Mutations in a minibinder against 2-amino-4-hydroxy-6-hydroxymethyldihydropteridine diphosphokinase

Target, from Synechococcaceae: MEPTCSTGSALAIGLGANLPSAAGGPCETLVAVRPRLESLLHIWAAEPCVLHWSPLVRSAPVGGPPGQPDYINAAVVVEVSRTPSHSAALELLHGLQQLELVFGRQRLEHWGPRSLDLDLLWWGDLTIEEPALQLPHPRWHQRAFVLAPLLAIERRSPFQAPRGYPPLTALMEATQERPPRPLLPQSHGWLAGSSATKDHQAN

Starting minibinder: SPELRAAIERFTRHLRRFLPGDAELDDAGRLAKEANDAGGAEGLRRQYRRFDRVFDRAEEFMTDPEDAIQLFRLFTEL

Here is the predicted structure of the unmutated complex.
Amino acid sequence: MEPTCSTGSALAIGLGANLPSAAGGPCETLVAVRPRLESLLHIWAAEPCVLHWSPLVRSAPVGGPPGQPDYINAAVVVEVSRTPSHSAALELLHGLQQLELVFGRQRLEHWGPRSLDLDLLWWGDLTIEEPALQLPHPRWHQRAFVLAPLLAIERRSPFQAPRGYPPLTALMEATQERPPRPLLPQSHGWLAGSSATKDHQAN
Amino acid sequence: SPELRAAIERFTRHLRRFLPGDAELDDAGRLAKEANDAGGAEGLRRQYRRFDRVFDRAEEFMTDPEDAIQLFRLFTEL
Repeated sequence: MEPTCSTGSALAIGLGANLPSAAGGPCETLVAVRPRLESLLHIWAAEPCVLHWSPLVRSAPVGGPPGQPDYINAAVVVEVSRTPSHSAALELLHGLQQLELVFGRQRLEHWGPRSLDLDLLWWGDLTIEEPALQLPHPRWHQRAFVLAPLLAIERRSPFQAPRGYPPLTALMEATQERPPRPLLPQSHGWLAGSSATKDHQAN
Repeated sequence: SPELRAAIERFTRHLRRFLPGDAELDDAGRLAKEANDAGGAEGLRRQYRRFDRVFDRAEEFMTDPEDAIQLFRLFTEL
């Protein structure tokens, strides 16, 4: 059985939301950004790509004041034919940062929580170590709220994570954290699974 | 779907280790299987809401990280 990503490289993006945005709470924020992120990726990839979306997962805030909303996280793994390169990764990063600004404009604090985080986690085996961008993301393998969405995607649509790391299950155990709570499919507008080329043909 | 029926069974079996004799778990498991066998997506969603409550109760008794990871995996298969 061959992997689903036989002709390209896998790219992973982490999504997170906590503080309210113009779209509402953190779930509404992620639901609202998803079509914009899909559009960004289609334009950036220049060729059709397949997106594999995780379910939403929820974590209680750690160490903050009482009454903070939960963190909502997700991930998307993208099958991309484009050859991994430093310049292409920076182009994507710039687009992700523009999306973050759309949902976080009322926040100008440098260290505070954000309404939306979009993190470029890795792209194939591309290595970048610069102040503006580190790939793989230096902490992608250290936190349950990153690993659990990726584990859920891998279960349905296997992908290749960067070389040099243990399997996702072993990474998850090593965090010594409980997995975040997955949110089952409901009327929130977020559906886990593959989209774009494969979903259009199924419709 | 035979696959979803099996997923429901694995999930409820795992939780029963932590909630033996829990009536809500038993009811939700049975009704979810019945809805799946009948092709009723709406009925499944109703039982998924019960699974959310049962999940919270069971998680309080899980001290081993591997049990919690297995619960996560089984829950995402639903």

Every effect described here rests on a computed assessment of a predicted interface, so neither structures nor outcomes are measured.

1. Q: What does F75P, in the binder's helix 4, do to the starting design? A: Predicted affinity falls sharply. Phe75 rests against target Pro182 and Leu184, whereas the proline variant cannot be placed reliably on the target. Proline offers less nonpolar surface and lacks a backbone amide hydrogen, so it probably harms both the packing and the helix.

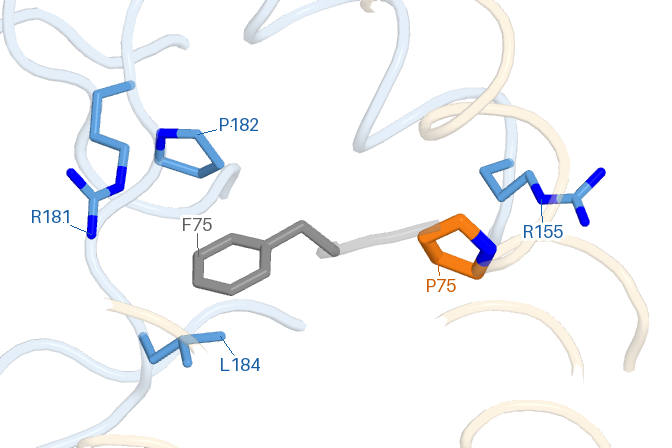
F75P is overlaid on the starting pose near target Arg155, Arg181, Pro182 and Leu184, with the old side chain gray, the new one orange and target residues blue. Only one of the repeated predictions is pictured each time, with dashes for its possible hydrogen bonds; the text counts only contacts that most of the models share.

2. Q: How does E77I, also in helix 4, fare? A: It comes out behind in the prediction. Binder Glu77 lies against target Arg155 and forms a salt bridge with it. Isoleucine cannot pair with that charge, a likely reason for the drop, though the variant's binding mode is uncertain.

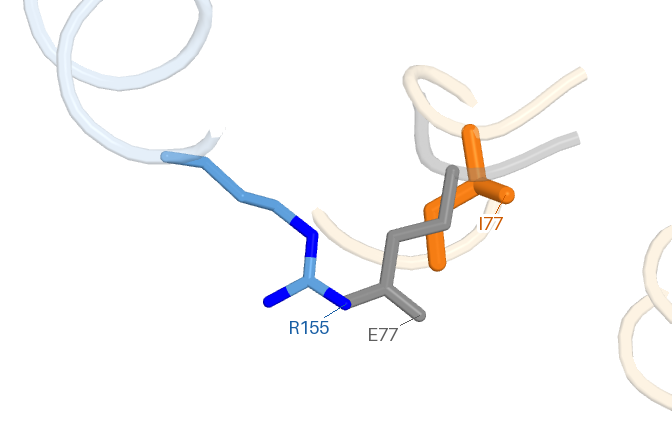
E77I is shown with target Arg155.

3. Q: What follows from F55E in helix 3? A: Predicted binding is much weaker. Binder Phe55 contacts target Arg181 and Pro182, and no dependable arrangement emerges with glutamate. A charged group may be a poor substitute for a broad ring against this target loop.

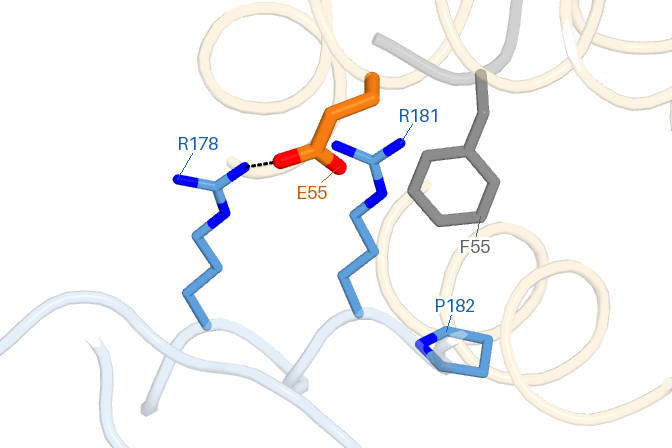
F55E appears beside target Arg178, Arg181 and Pro182.

4. Q: What is the effect of R73I in helix 4? A: Predicted affinity rises greatly. Binder Arg73 presses against target Arg155, bringing positive charges together. Ile73 still touches Arg155 and also reaches target Leu151, so the gain plausibly combines relief from repulsion with added hydrophobic packing. This variant becomes the parent sequence, on which further mutations are made and judged.

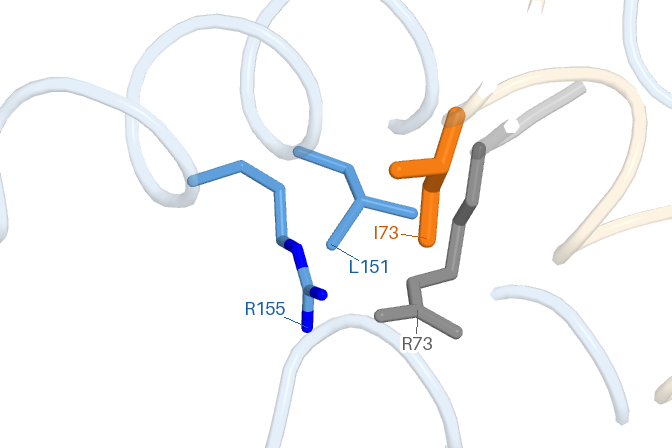
R73I is drawn with target Leu151 and Arg155.

5. Q: How does I69M, in helix 4, compare with the parent sequence? A: It is computed to be strongly unfavorable. Ile69 sits against target Met172 and Glu173, while methionine touches target Leu151, Met172 and Pro179. Elsewhere, target Arg181 loses its salt bridge to binder Glu59 and its contact with binder Phe75. The longer side chain may shift how the binder sits.

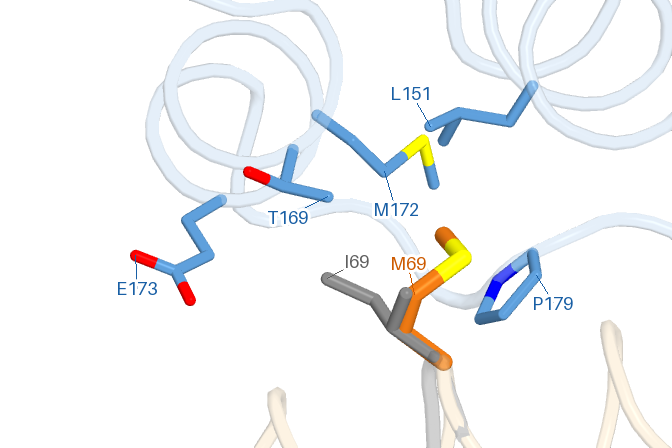
I69M is shown among target Leu151, Thr169, Met172, Glu173 and Pro179.

6. Q: What does F55E do now that the binder carries Ile73? A: It comes out far behind in the prediction. Glu55 touches target Arg181, as Phe55 does, and even adds a salt bridge. However, binder Asp52 loses its own bridge to that arginine, and binder Phe75 loses contact with it. The new charge pair seems to displace existing interactions.

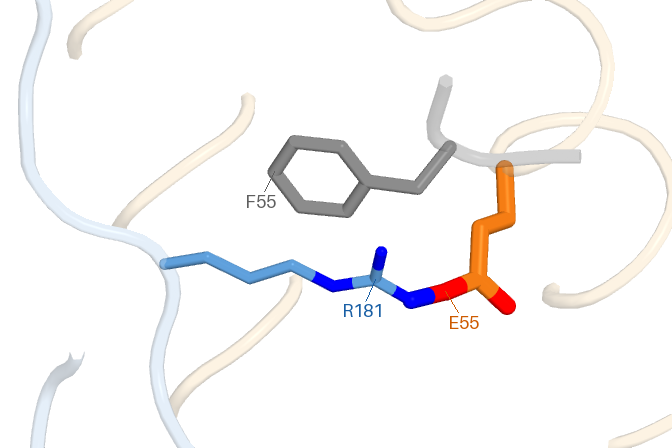
F55E is pictured next to target Arg181.

7. Q: What happens with D56P in helix 3? A: Predicted affinity falls steeply. Binder Asp56 forms a salt bridge with target Arg181, which proline only grazes. Binder Glu59 also loses its bridge to Arg181, and binder Arg45 parts from target Gln186. The missing charge and a distorted helix could both contribute.

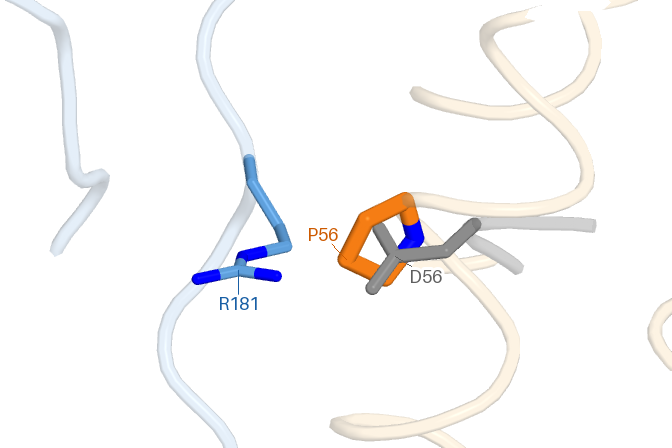
D56P is shown with target Arg181.

8. Q: How does the design respond to R45G in helix 3? A: Predicted binding is about the same, and the parent sequence stays. Binder Arg45 leans on target Gln186, which glycine hardly reaches. That contact appears to contribute little.

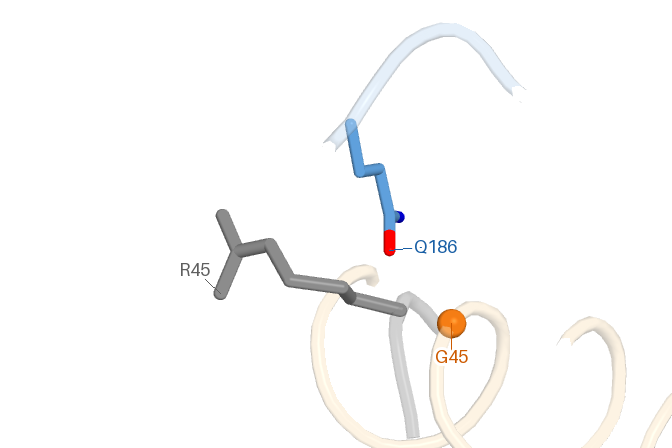
R45G appears beside target Gln186.

9. Q: Where does Y48L, in helix 3, leave the design? A: It is roughly level in the prediction and is not kept. Tyr48 packs against target Leu184, but leucine only brushes it. Binder Phe55 and Glu59 gain packing against target Pro182 and Arg178, respectively, while binder Glu59 and Phe75 lose their interactions with target Arg181. These shifts may offset one another.

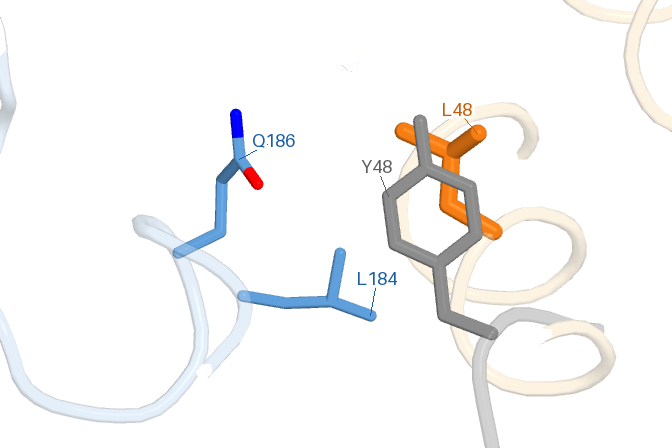
Y48L is drawn with target Leu184 and Gln186.

10. Q: What does R45S, a small polar replacement in helix 3, do? A: Predicted affinity is essentially unchanged, so binder Arg45 stays. Serine gives up the contact with target Gln186 and finds no lasting partner. Together with the glycine trial, this suggests that this parent sequence needs no long side chain here.

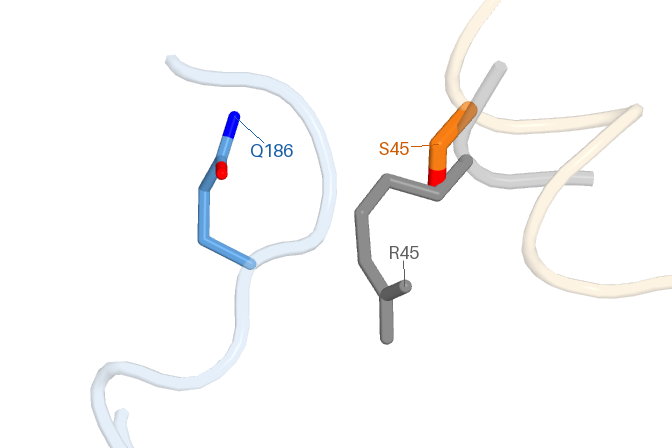
R45S is shown near target Gln186.

11. Q: How does D56W, in helix 3, fare? A: Predicted binding is weaker. Tryptophan lies against target Arg181 but cannot form the salt bridge that Asp56 makes. Binder Phe55 moves from Arg181 to target Pro182, binder Phe75 also leaves Arg181, and binder Arg45 leaves target Gln186. With both tryptophan and proline behind aspartate, the negative charge probably matters.

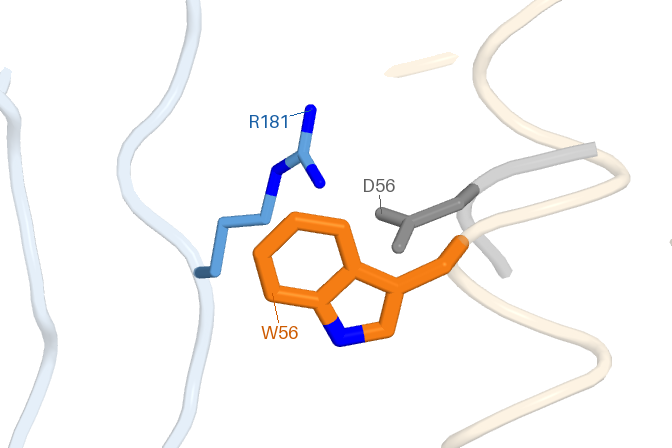
D56W is pictured with target Arg181.

12. Q: What results from F55K in helix 3? A: The mutation is computed to be highly unfavorable. Where Phe55 rests on target Arg181, lysine sets a positive charge beside it. Repulsion may add to the cost, but glutamate also fares badly, so losing the uncharged aromatic ring is the likelier common cause.

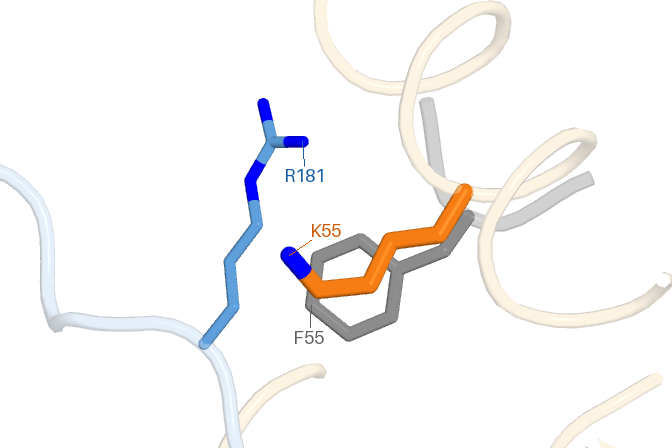
F55K appears next to target Arg181.

13. Q: What is the effect of F72W in helix 4? A: It comes out far behind in the prediction. Phe72 nestles among target Val57, Ala148, Ala152, Pro179 and Pro182. Tryptophan keeps all but Val57 and hydrogen-bonds to the backbone of target Pro180, while binder Pro65 gains contact with target Glu173. Despite those additions, the larger ring probably fits this nonpolar pocket less well.

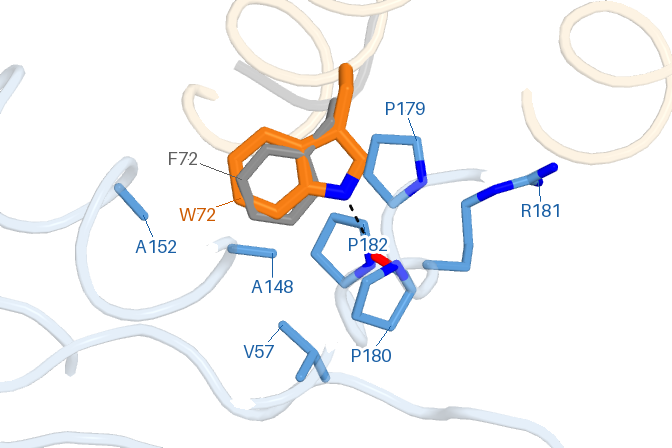
F72W is shown among target Val57, Ala148, Ala152, Pro179, Pro180, Arg181 and Pro182.

14. Q: How does F75M, in helix 4, compare with the parent sequence? A: Predicted binding is stronger. Met75 keeps the ring's contacts with target Pro182 and Leu184, though not with Arg181. Binder Asp52 gains a salt bridge to target Arg58, and binder Arg45 trades target Gln186 for Pro185. Unlike proline, flexible methionine suits a helix and may let its neighbors settle more comfortably. The parent sequence now carries R73I/F75M.

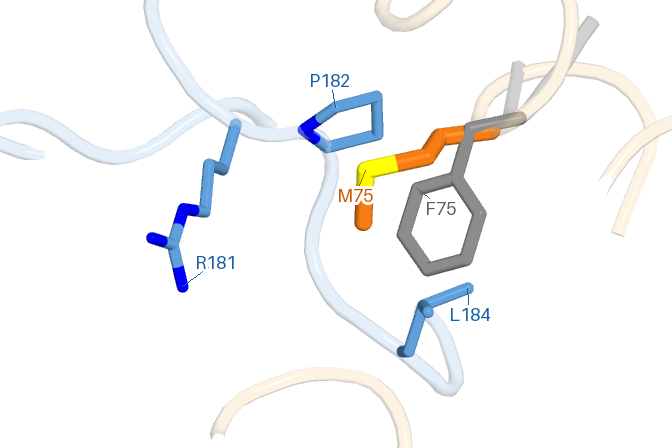
F75M is drawn with target Arg181, Pro182 and Leu184.

15. Q: What happens with M62I, in the loop between helices 3 and 4? A: Predicted affinity rises, and the mutation joins the parent sequence. Met62 has no consistent contact with the target, whereas Ile62 makes a backbone hydrogen bond to target Arg178. The branched side chain may act indirectly, by favoring a loop shape that allows this bond.

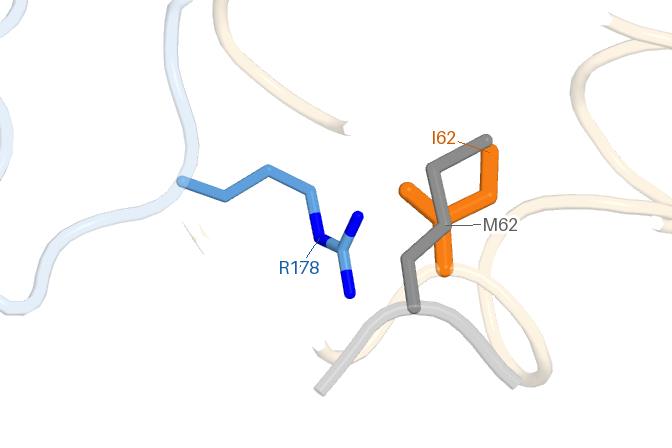
M62I is shown beside target Arg178.

16. Q: What does R49I, in helix 3, do? A: It is computed to be about neutral and is not carried forward. Arg49 only skims target Leu184 and Pro185, while isoleucine sits against Pro185. The contacts do not explain why this closer packing brings no gain.

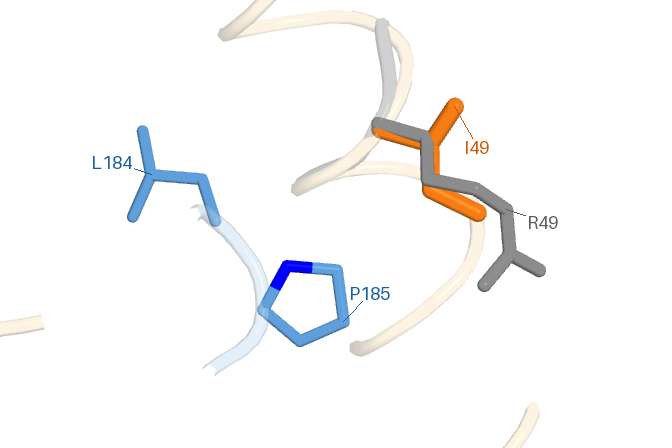
R49I appears with target Leu184 and Pro185.

The best design overall carries M62I/R73I/F75M and comes out far ahead of the start in the prediction, with a confidently modelled interface.

Final sequence: SPELRAAIERFTRHLRRFLPGDAELDDAGRLAKEANDAGGAEGLRRQYRRFDRVFDRAEEFITDPEDAIQLFILMTEL

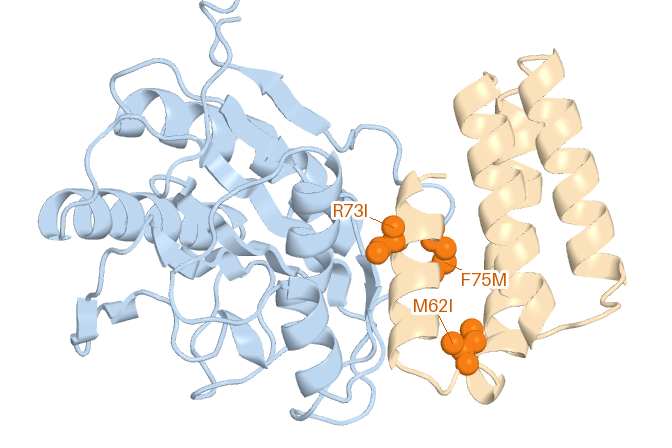
The whole final complex shows the target in pale blue and the binder in pale orange, with side chains that differ from the start as orange spheres.

Against this target, the predictions favor a nonpolar face on binder helix 4, with side chains of particular shapes. Phenylalanine is preferred to tryptophan at 72, in the pocket around target Val57, Ala148 and Ala152. Isoleucine is preferred to methionine at 69, against target Met172, and methionine to phenylalanine at 75, against target Pro182 and Leu184. Beside target Arg155, they favor hydrophobic Ile73 and acidic Glu77 on the binder.

On helix 3, they favor aromatic Phe55 and acidic Asp56 against target Arg181, which also pairs with binder Asp52 and Glu59 in the final model. Isoleucine suits loop position 62, and positions 45, 48 and 49 tolerate the replacements tried. The predictions argue against proline at helical positions 56 and 75, either charge at 55, arginine at 73, and exchanging the acids at 56 or 77 for nonpolar side chains.